# Designing a nanobody against a sporulation protein

The target is a sporulation protein from Evtepia gabavorous, or possibly one domain of it: MKLILQSTLRSLGITEKYAGFSLAVTAISLCFERPSRLRSVTKEVYWETAELHGCNRSDVERNIRTVIHHAWKVNRPGLQALSEYPLLAPPSVSDFLQIMVSHLKKAMLPIQGTNAG

Starting nanobody (numbered sequentially, as is the target): QVQLQESGGGLVQPGGSLRLSCAASGFTLINSPNRWYRQAPGEEREFVAFILGIFEVTNYADSVKGRFTISRDNGKNTLYLQMNSLKPEDTAVYFCVASLSPGRKSWGQGTQVTVSS

In silico complex, binder last:
């Protein structure tokens, strides 16, 4: 399902009108393909995202943080539903990336014992 | 052994179309960001487009948006660039690039695209 990532973000209120939308989509996809990037997010995620989009390194984290705070404001229950643990405050960018990757990997796993037919 | 081989370049009139191909061997394209770059004579290499991961996240340089489409055929392990409405300023050597690991990229040898009356 190629659009599940964008659809999930839109369900949180994070839409194409935010500069952080495309940056978040890229950052989440990088982490989905190789979760070990989360151990060094500045170099492995923010700088790579900036290179791919041709923007300043400092803008990536800031713009993604902005859309996370927006999602917290307009759909806190939706954000909480994605998390495996209680969210007491808007998650950091790094935590949000982990939440999204974990959710997407679960959502894309086939159900065990599913009858193909 | 990691290799990228571009093909599909040539001479085309303004307004015409070309489709570039980049066959990859020694690694799987879906596992990394894949990019097209171009270089005109006397100029530095310029980003054109990228495609990323199983979600097929894409982005384009402003100068090519709406005219170029990046895609990937996972079964053939091949990256494509469909170039429509070509202009003289699109004249360049086009390179495909794959990120193998942080800071490590593989580059093709390039294919010449010439847009001239």

All structures and binding changes here are computed predictions, not observations.

## Round 1

What do F50I and N59L, in the nanobody's CDR2, do to the starting design?

Prediction: Binding weakens greatly, so the start remains the incumbent, the best design so far. F50 lies against target L52 and H53, and N59 hydrogen-bonds to that histidine. Without the ring and the amide, the model cannot place the binder reliably.

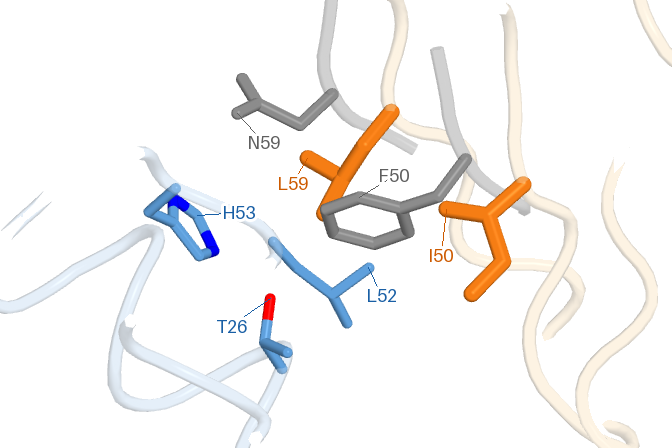
F50I and N59L near target T26, L52 and H53, with old side chains gray, new ones orange and target residues blue. In every panel, a dashed line is a polar contact in that particular model; the text counts only contacts that most of the models share.

## Round 2

How do G53S and E56D in CDR2 fare?

Prediction: They come out far behind. Serine gains a backbone hydrogen bond with target E33, but the shorter aspartate loses E56's salt bridge to target K2, perhaps for lack of reach. Binder F55 also trades target I4 for M1.

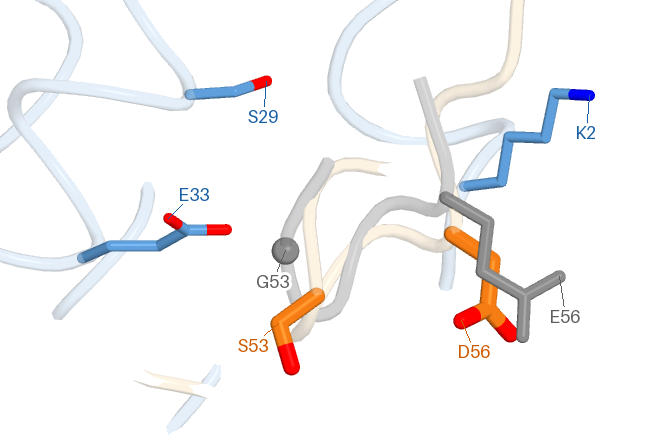
G53S and E56D with target K2, S29 and E33.

## Round 3

What about two tyrosines, R35Y in CDR1 and V57Y in CDR2?

Prediction: Affinity falls steeply. Y57 adds target S22 to valine's contact with target V25. Y35 still touches target L52, but an uncharged ring cannot replace arginine's salt bridges to target E48 and E51, a likely cost.

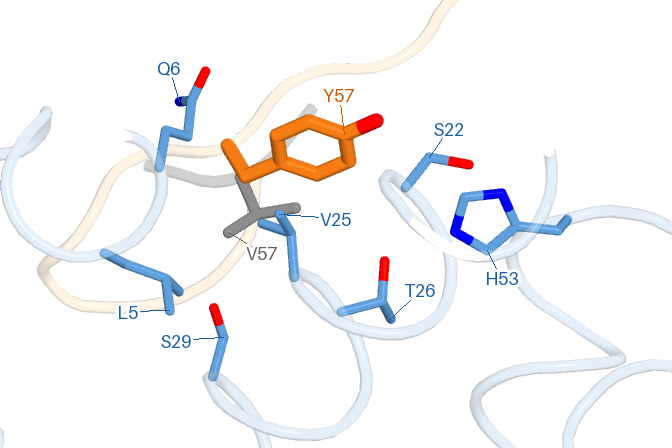
V57Y among target S22, V25, T26 and H53.

## Round 4

What follows from P33A in CDR1 with K105P in CDR3?

Prediction: The pair is deleterious. Alanine is too small to keep proline's packing against target L30 and L52, and replacing the lysine removes a salt bridge to target E51. Either loss could matter.

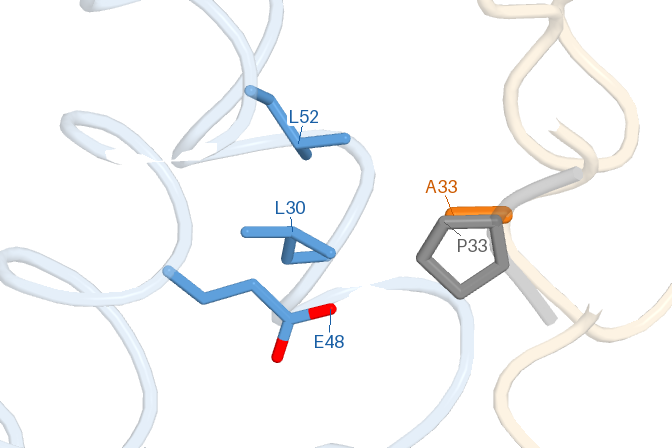
P33A beside target L30, E48 and L52.

## Round 5

How does CDR3 take L100W and P102V?

Prediction: The pair is beneficial and becomes the incumbent. The contacts do not explain why. Position 100 has no lasting partner before or after, and V102 keeps proline's contact with target E44 while losing target R34.

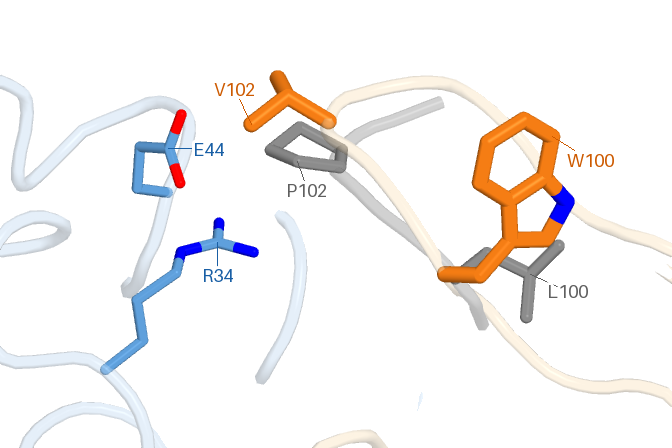
L100W and P102V with target R34 and E44.

## Round 6

What happens with I30R and P33N in CDR1?

Prediction: This design scores below the incumbent. R30 turns a glancing contact with target E33 into a salt bridge, and N33 hydrogen-bonds to target E48. Proline's packing on target L30 and L52 disappears, however, and exposed polar bonds may not repay that loss.

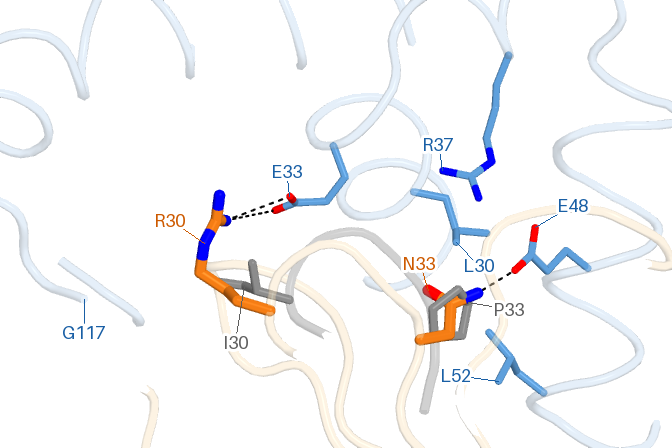
I30R and P33N near target L30, E33, E48 and L52.

## Round 7

How does CDR2 respond to G53R and F55Q?

Prediction: Binding is much weaker, and no dependable complex emerges. F55 nestles among target I4, L5, S29, F32, L104 and M108, a largely hydrophobic patch ill suited to glutamine. Arginine may also crowd the spot where glycine skims target S29 and E33.

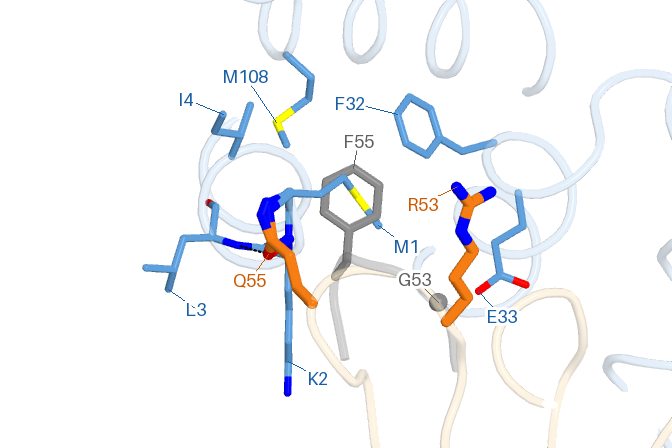
G53R and F55Q near target I4, F32, E33 and M108.

## Round 8

Where do G53S and N59T in CDR2 leave the design?

Prediction: Far behind, with its placement uncertain. In the incumbent, G53 only grazes target S29 and E33, and N59 target L52 and H53, so lost contacts explain little. Serine also featured in round 2, hinting that the loop needs glycine's flexibility.

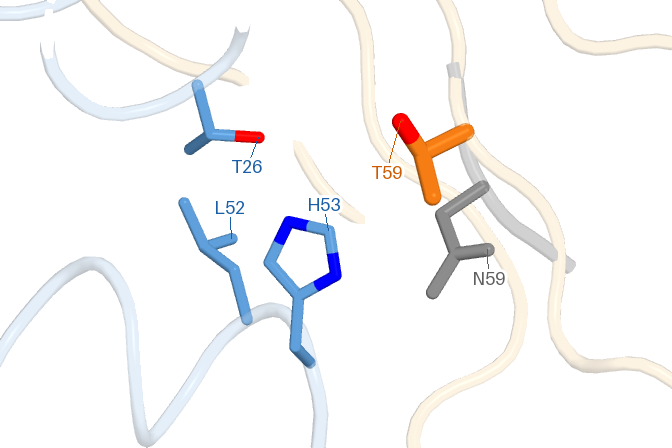
N59T beside target T26, L52 and H53.

## Round 9

What is the effect of F55E in CDR2 with V102Y in CDR3?

Prediction: Affinity drops sharply, and the model settles on no clear arrangement. Glutamate would bring a charge into F55's hydrophobic patch, where shedding water is costly. Tyrosine's bulk, replacing valine beside target E44, may contribute too.

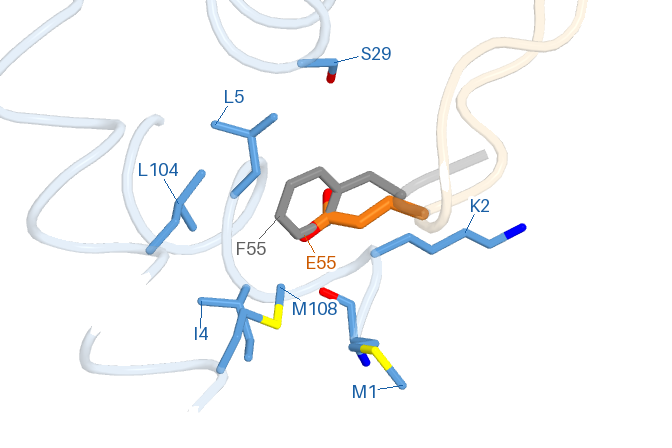
F55E among target I4, L5, L104 and M108.

## Round 10

How do F50Y and N59I in CDR2 compare with the incumbent?

Prediction: They score far below it, without a trustworthy complex. Tyrosine keeps the ring that meets target L52 and H53 but adds a hydroxyl, while isoleucine puts a branched, nonpolar group by the same residues. Their effects cannot be separated.

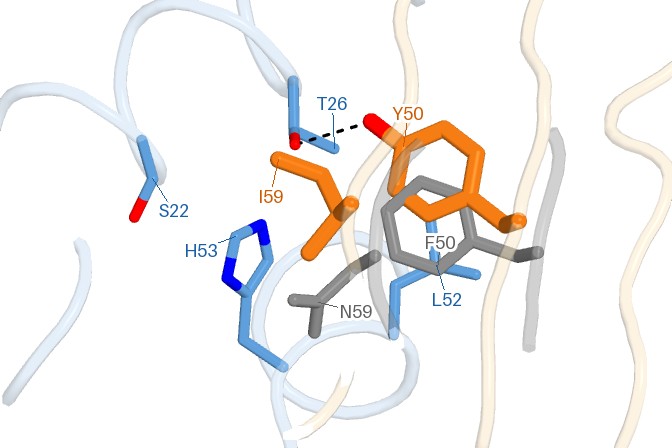
F50Y and N59I near target T26, L52 and H53.

## Round 11

What do G53N and I54L bring to CDR2?

Prediction: They are strongly deleterious, leaving the binder's position unresolved. I54 touches target F32 and M108 and makes a backbone hydrogen bond with target E33. Leucine has similar chemistry, so suspicion falls on losing glycine, though altered branching could matter.

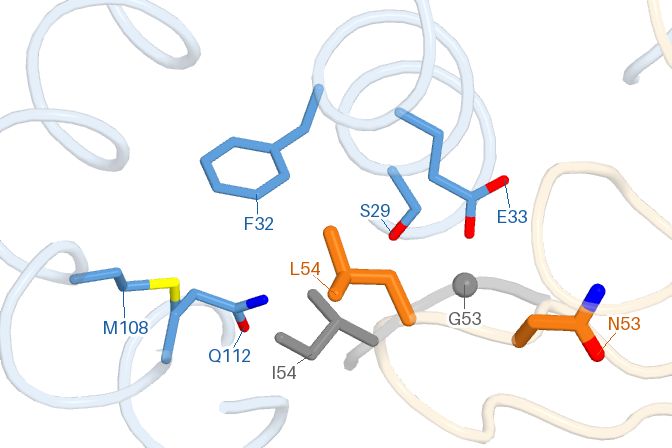
G53N and I54L with target S29, F32, E33 and M108.

## Round 12

What comes of P33V in CDR1 and I54V in CDR2?

Prediction: Affinity rises, and both changes carry forward. V54 preserves isoleucine's contacts, while V33 keeps target L52 but releases target L30. Binder W100 gains backbone hydrogen bonds with target R34 and R37, which may outweigh binder R35 losing target E48 and V102 losing target E44.

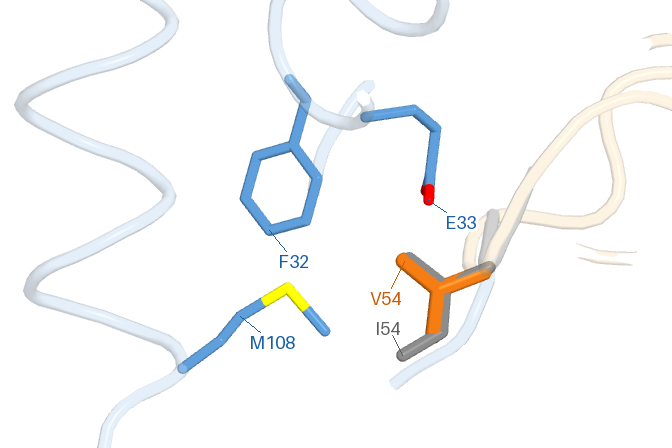
I54V against target F32, E33 and M108.

## Round 13

How about I30S in CDR1 with S101G in CDR3?

Prediction: The pair is neutral, and the incumbent stays. Both positions only brush the target before and after, 30 at E33 and 101 around E48. Binder W100's backbone bonds vanish, suggesting that they are not essential.

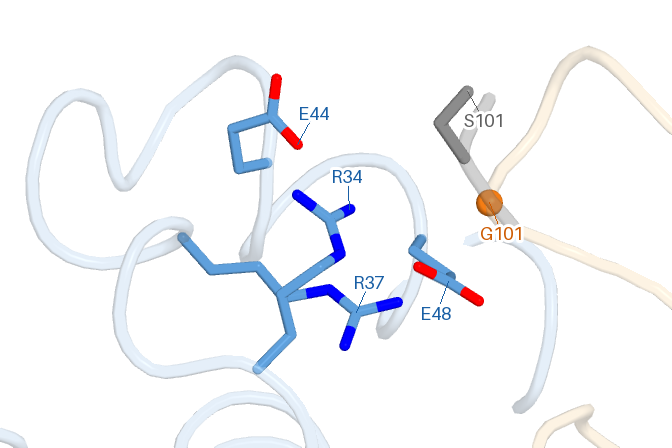
S101G near target R34, R37, E44 and E48.

## Round 14

What happens when CDR2 receives V54F and F55S?

Prediction: Binding weakens severely, with no credible fit to the target. The aromatic ring moves one position along, replacing the valine against target F32 and M108. Small, polar serine probably leaves F55's patch unfilled.

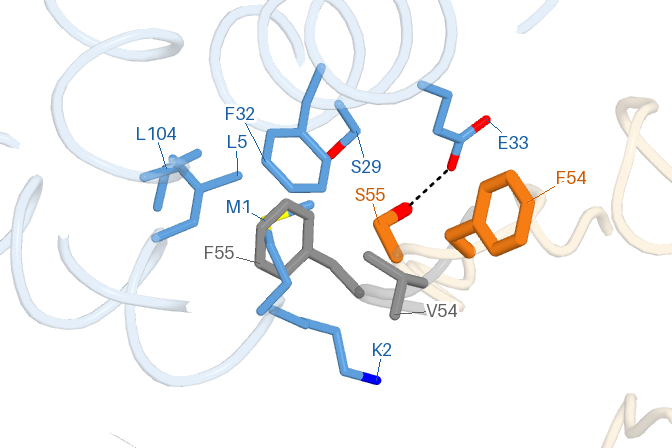
V54F and F55S near target L5, F32, E33 and L104.

## Round 15

How do two aspartates fare, N31D in CDR1 and G103D in CDR3?

Prediction: They come out ahead and form the new incumbent. Neither position had a stable partner. D103 now makes a salt bridge with target K43, and binder R35 regains target E48. These attractions plausibly outweigh D31 sitting near the like-charged target E33.

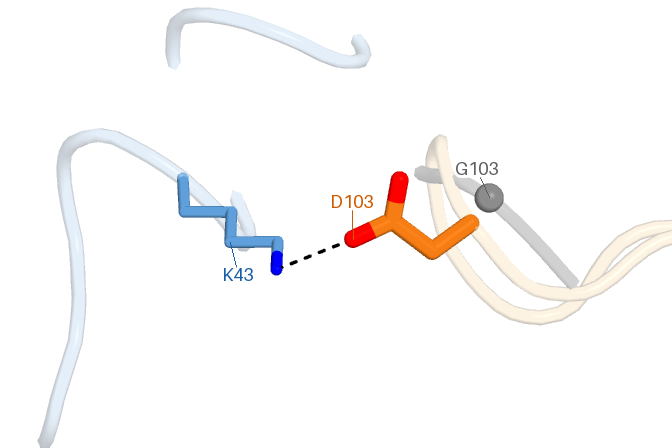
G103D with target K43.

## Round 16

What do N59R in CDR2 and S99H in CDR3 change?

Prediction: Affinity is about level, so neither is kept. R59 adds a hydrogen bond to the existing contact with target H53. H99 bonds to target E48, which serine only skimmed, and touches target L52. Binder R35 loses its bridge to that glutamate, so gains and losses may cancel.

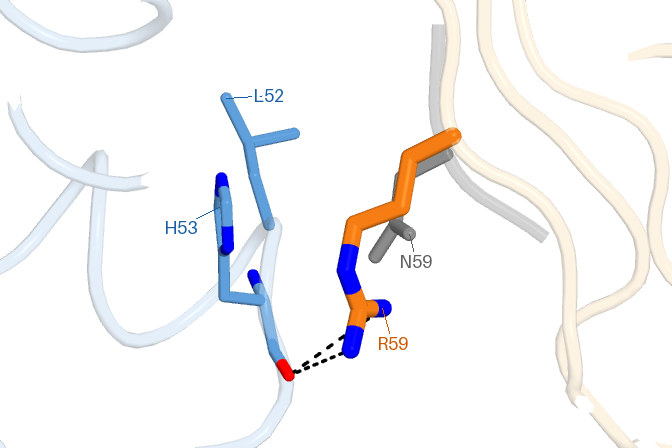
N59R beside target L52 and H53.

## Round 17

What results from F50P in CDR2 and V102D in CDR3?

Prediction: The design falls far behind, and no convincing complex forms. Proline removes the ring against target L52 and may distort the strand. V102 by now rests on target K43, W47 and E48, where aspartate would offer less nonpolar surface and could repel the glutamate.

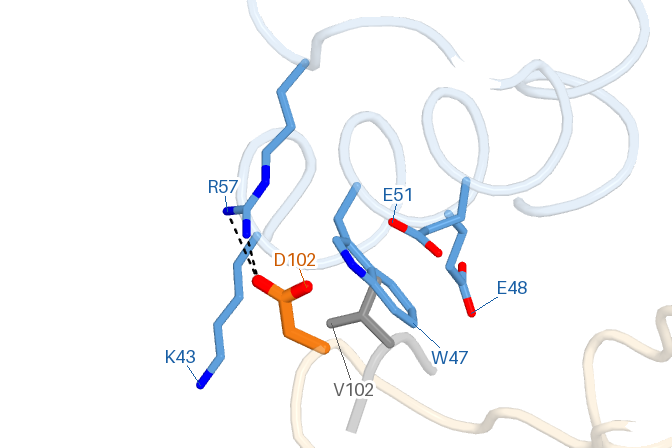
V102D among target K43, W47, E48 and E51.

## Round 18

How does F50I in CDR2 do alongside S99N in CDR3?

Prediction: It scores far below the incumbent, with no reliable placement. S99 has only a faint contact with target E48 to lose. Every design replacing F50 has done badly, suggesting that phenylalanine's shape matters by target L52, although it was never changed alone.

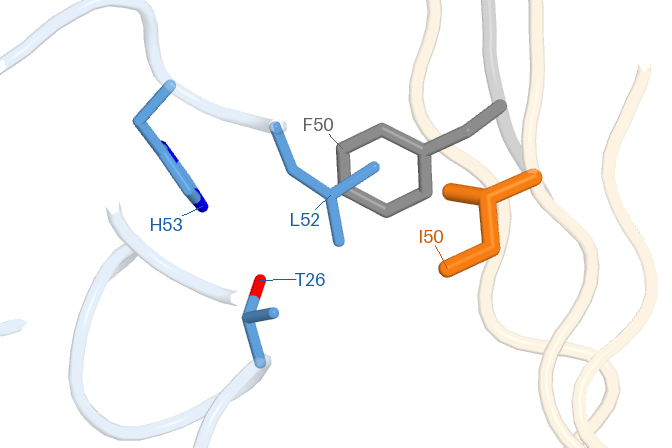
F50I near target T26, L52 and H53.

## Round 19

What is the outcome of R35Q in CDR1 with L52F in CDR2?

Prediction: The pair is highly deleterious. Binder F52 meets the same target residues as leucine did: T26, S29 and L30. Glutamine forfeits the salt bridges to target E48 and E51, pointing, like round 3, to a need for positive charge.

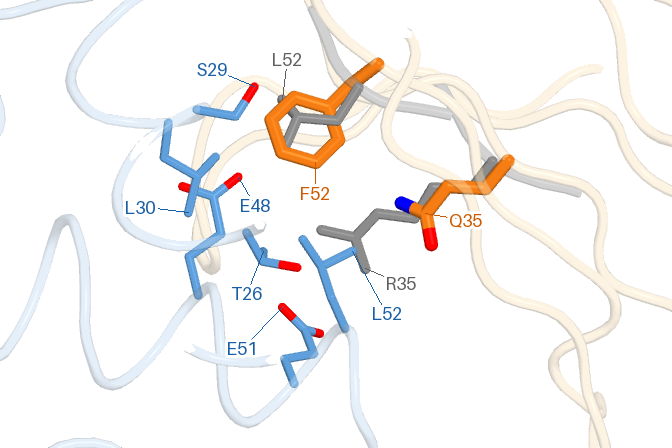
R35Q and L52F with target T26, S29, L30, E48 and E51.

## What this target wants

The best design comes from round 15 and is predicted to bind far better than the start. It carries N31D, P33V, I54V, L100W, P102V and G103D: QVQLQESGGGLVQPGGSLRLSCAASGFTLIDSVNRWYRQAPGEEREFVAFILGVFEVTNYADSVKGRFTISRDNGKNTLYLQMNSLKPEDTAVYFCVASWSVDRKSWGQGTQVTVSS

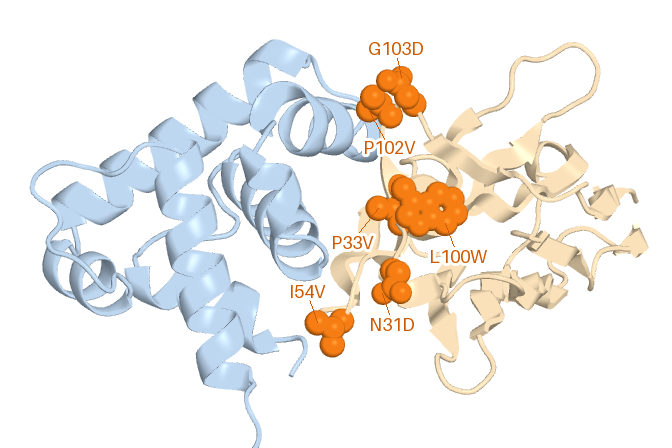
The final complex, with the target pale blue, the binder pale orange and changed side chains as orange spheres.

The predictions favor a hydrophobic CDR2, with F55 in the target's patch around I4, L5, F32, L104 and M108. Binder V54, L52 and V57 cover adjoining surface, and G53 seems best left as glycine. Binder F50 and V33 supply nonpolar contact with target L52, while N59 meets target H53.

Around this core, they favor complementary charges: binder R35 for target E48 and E51, binder K105 for target E51, binder E56 for target K2, and binder D103 for target K43. In CDR3, a compact valine at 102 suits the surface by target W47, and W100 contributes backbone hydrogen bonds.

They disfavor polar residues at binder position 55, replacing F50 or G53, neutralizing R35, and trading packing at binder position 33 for polar bonds. Since all changes came in pairs, these single-position preferences remain inferences.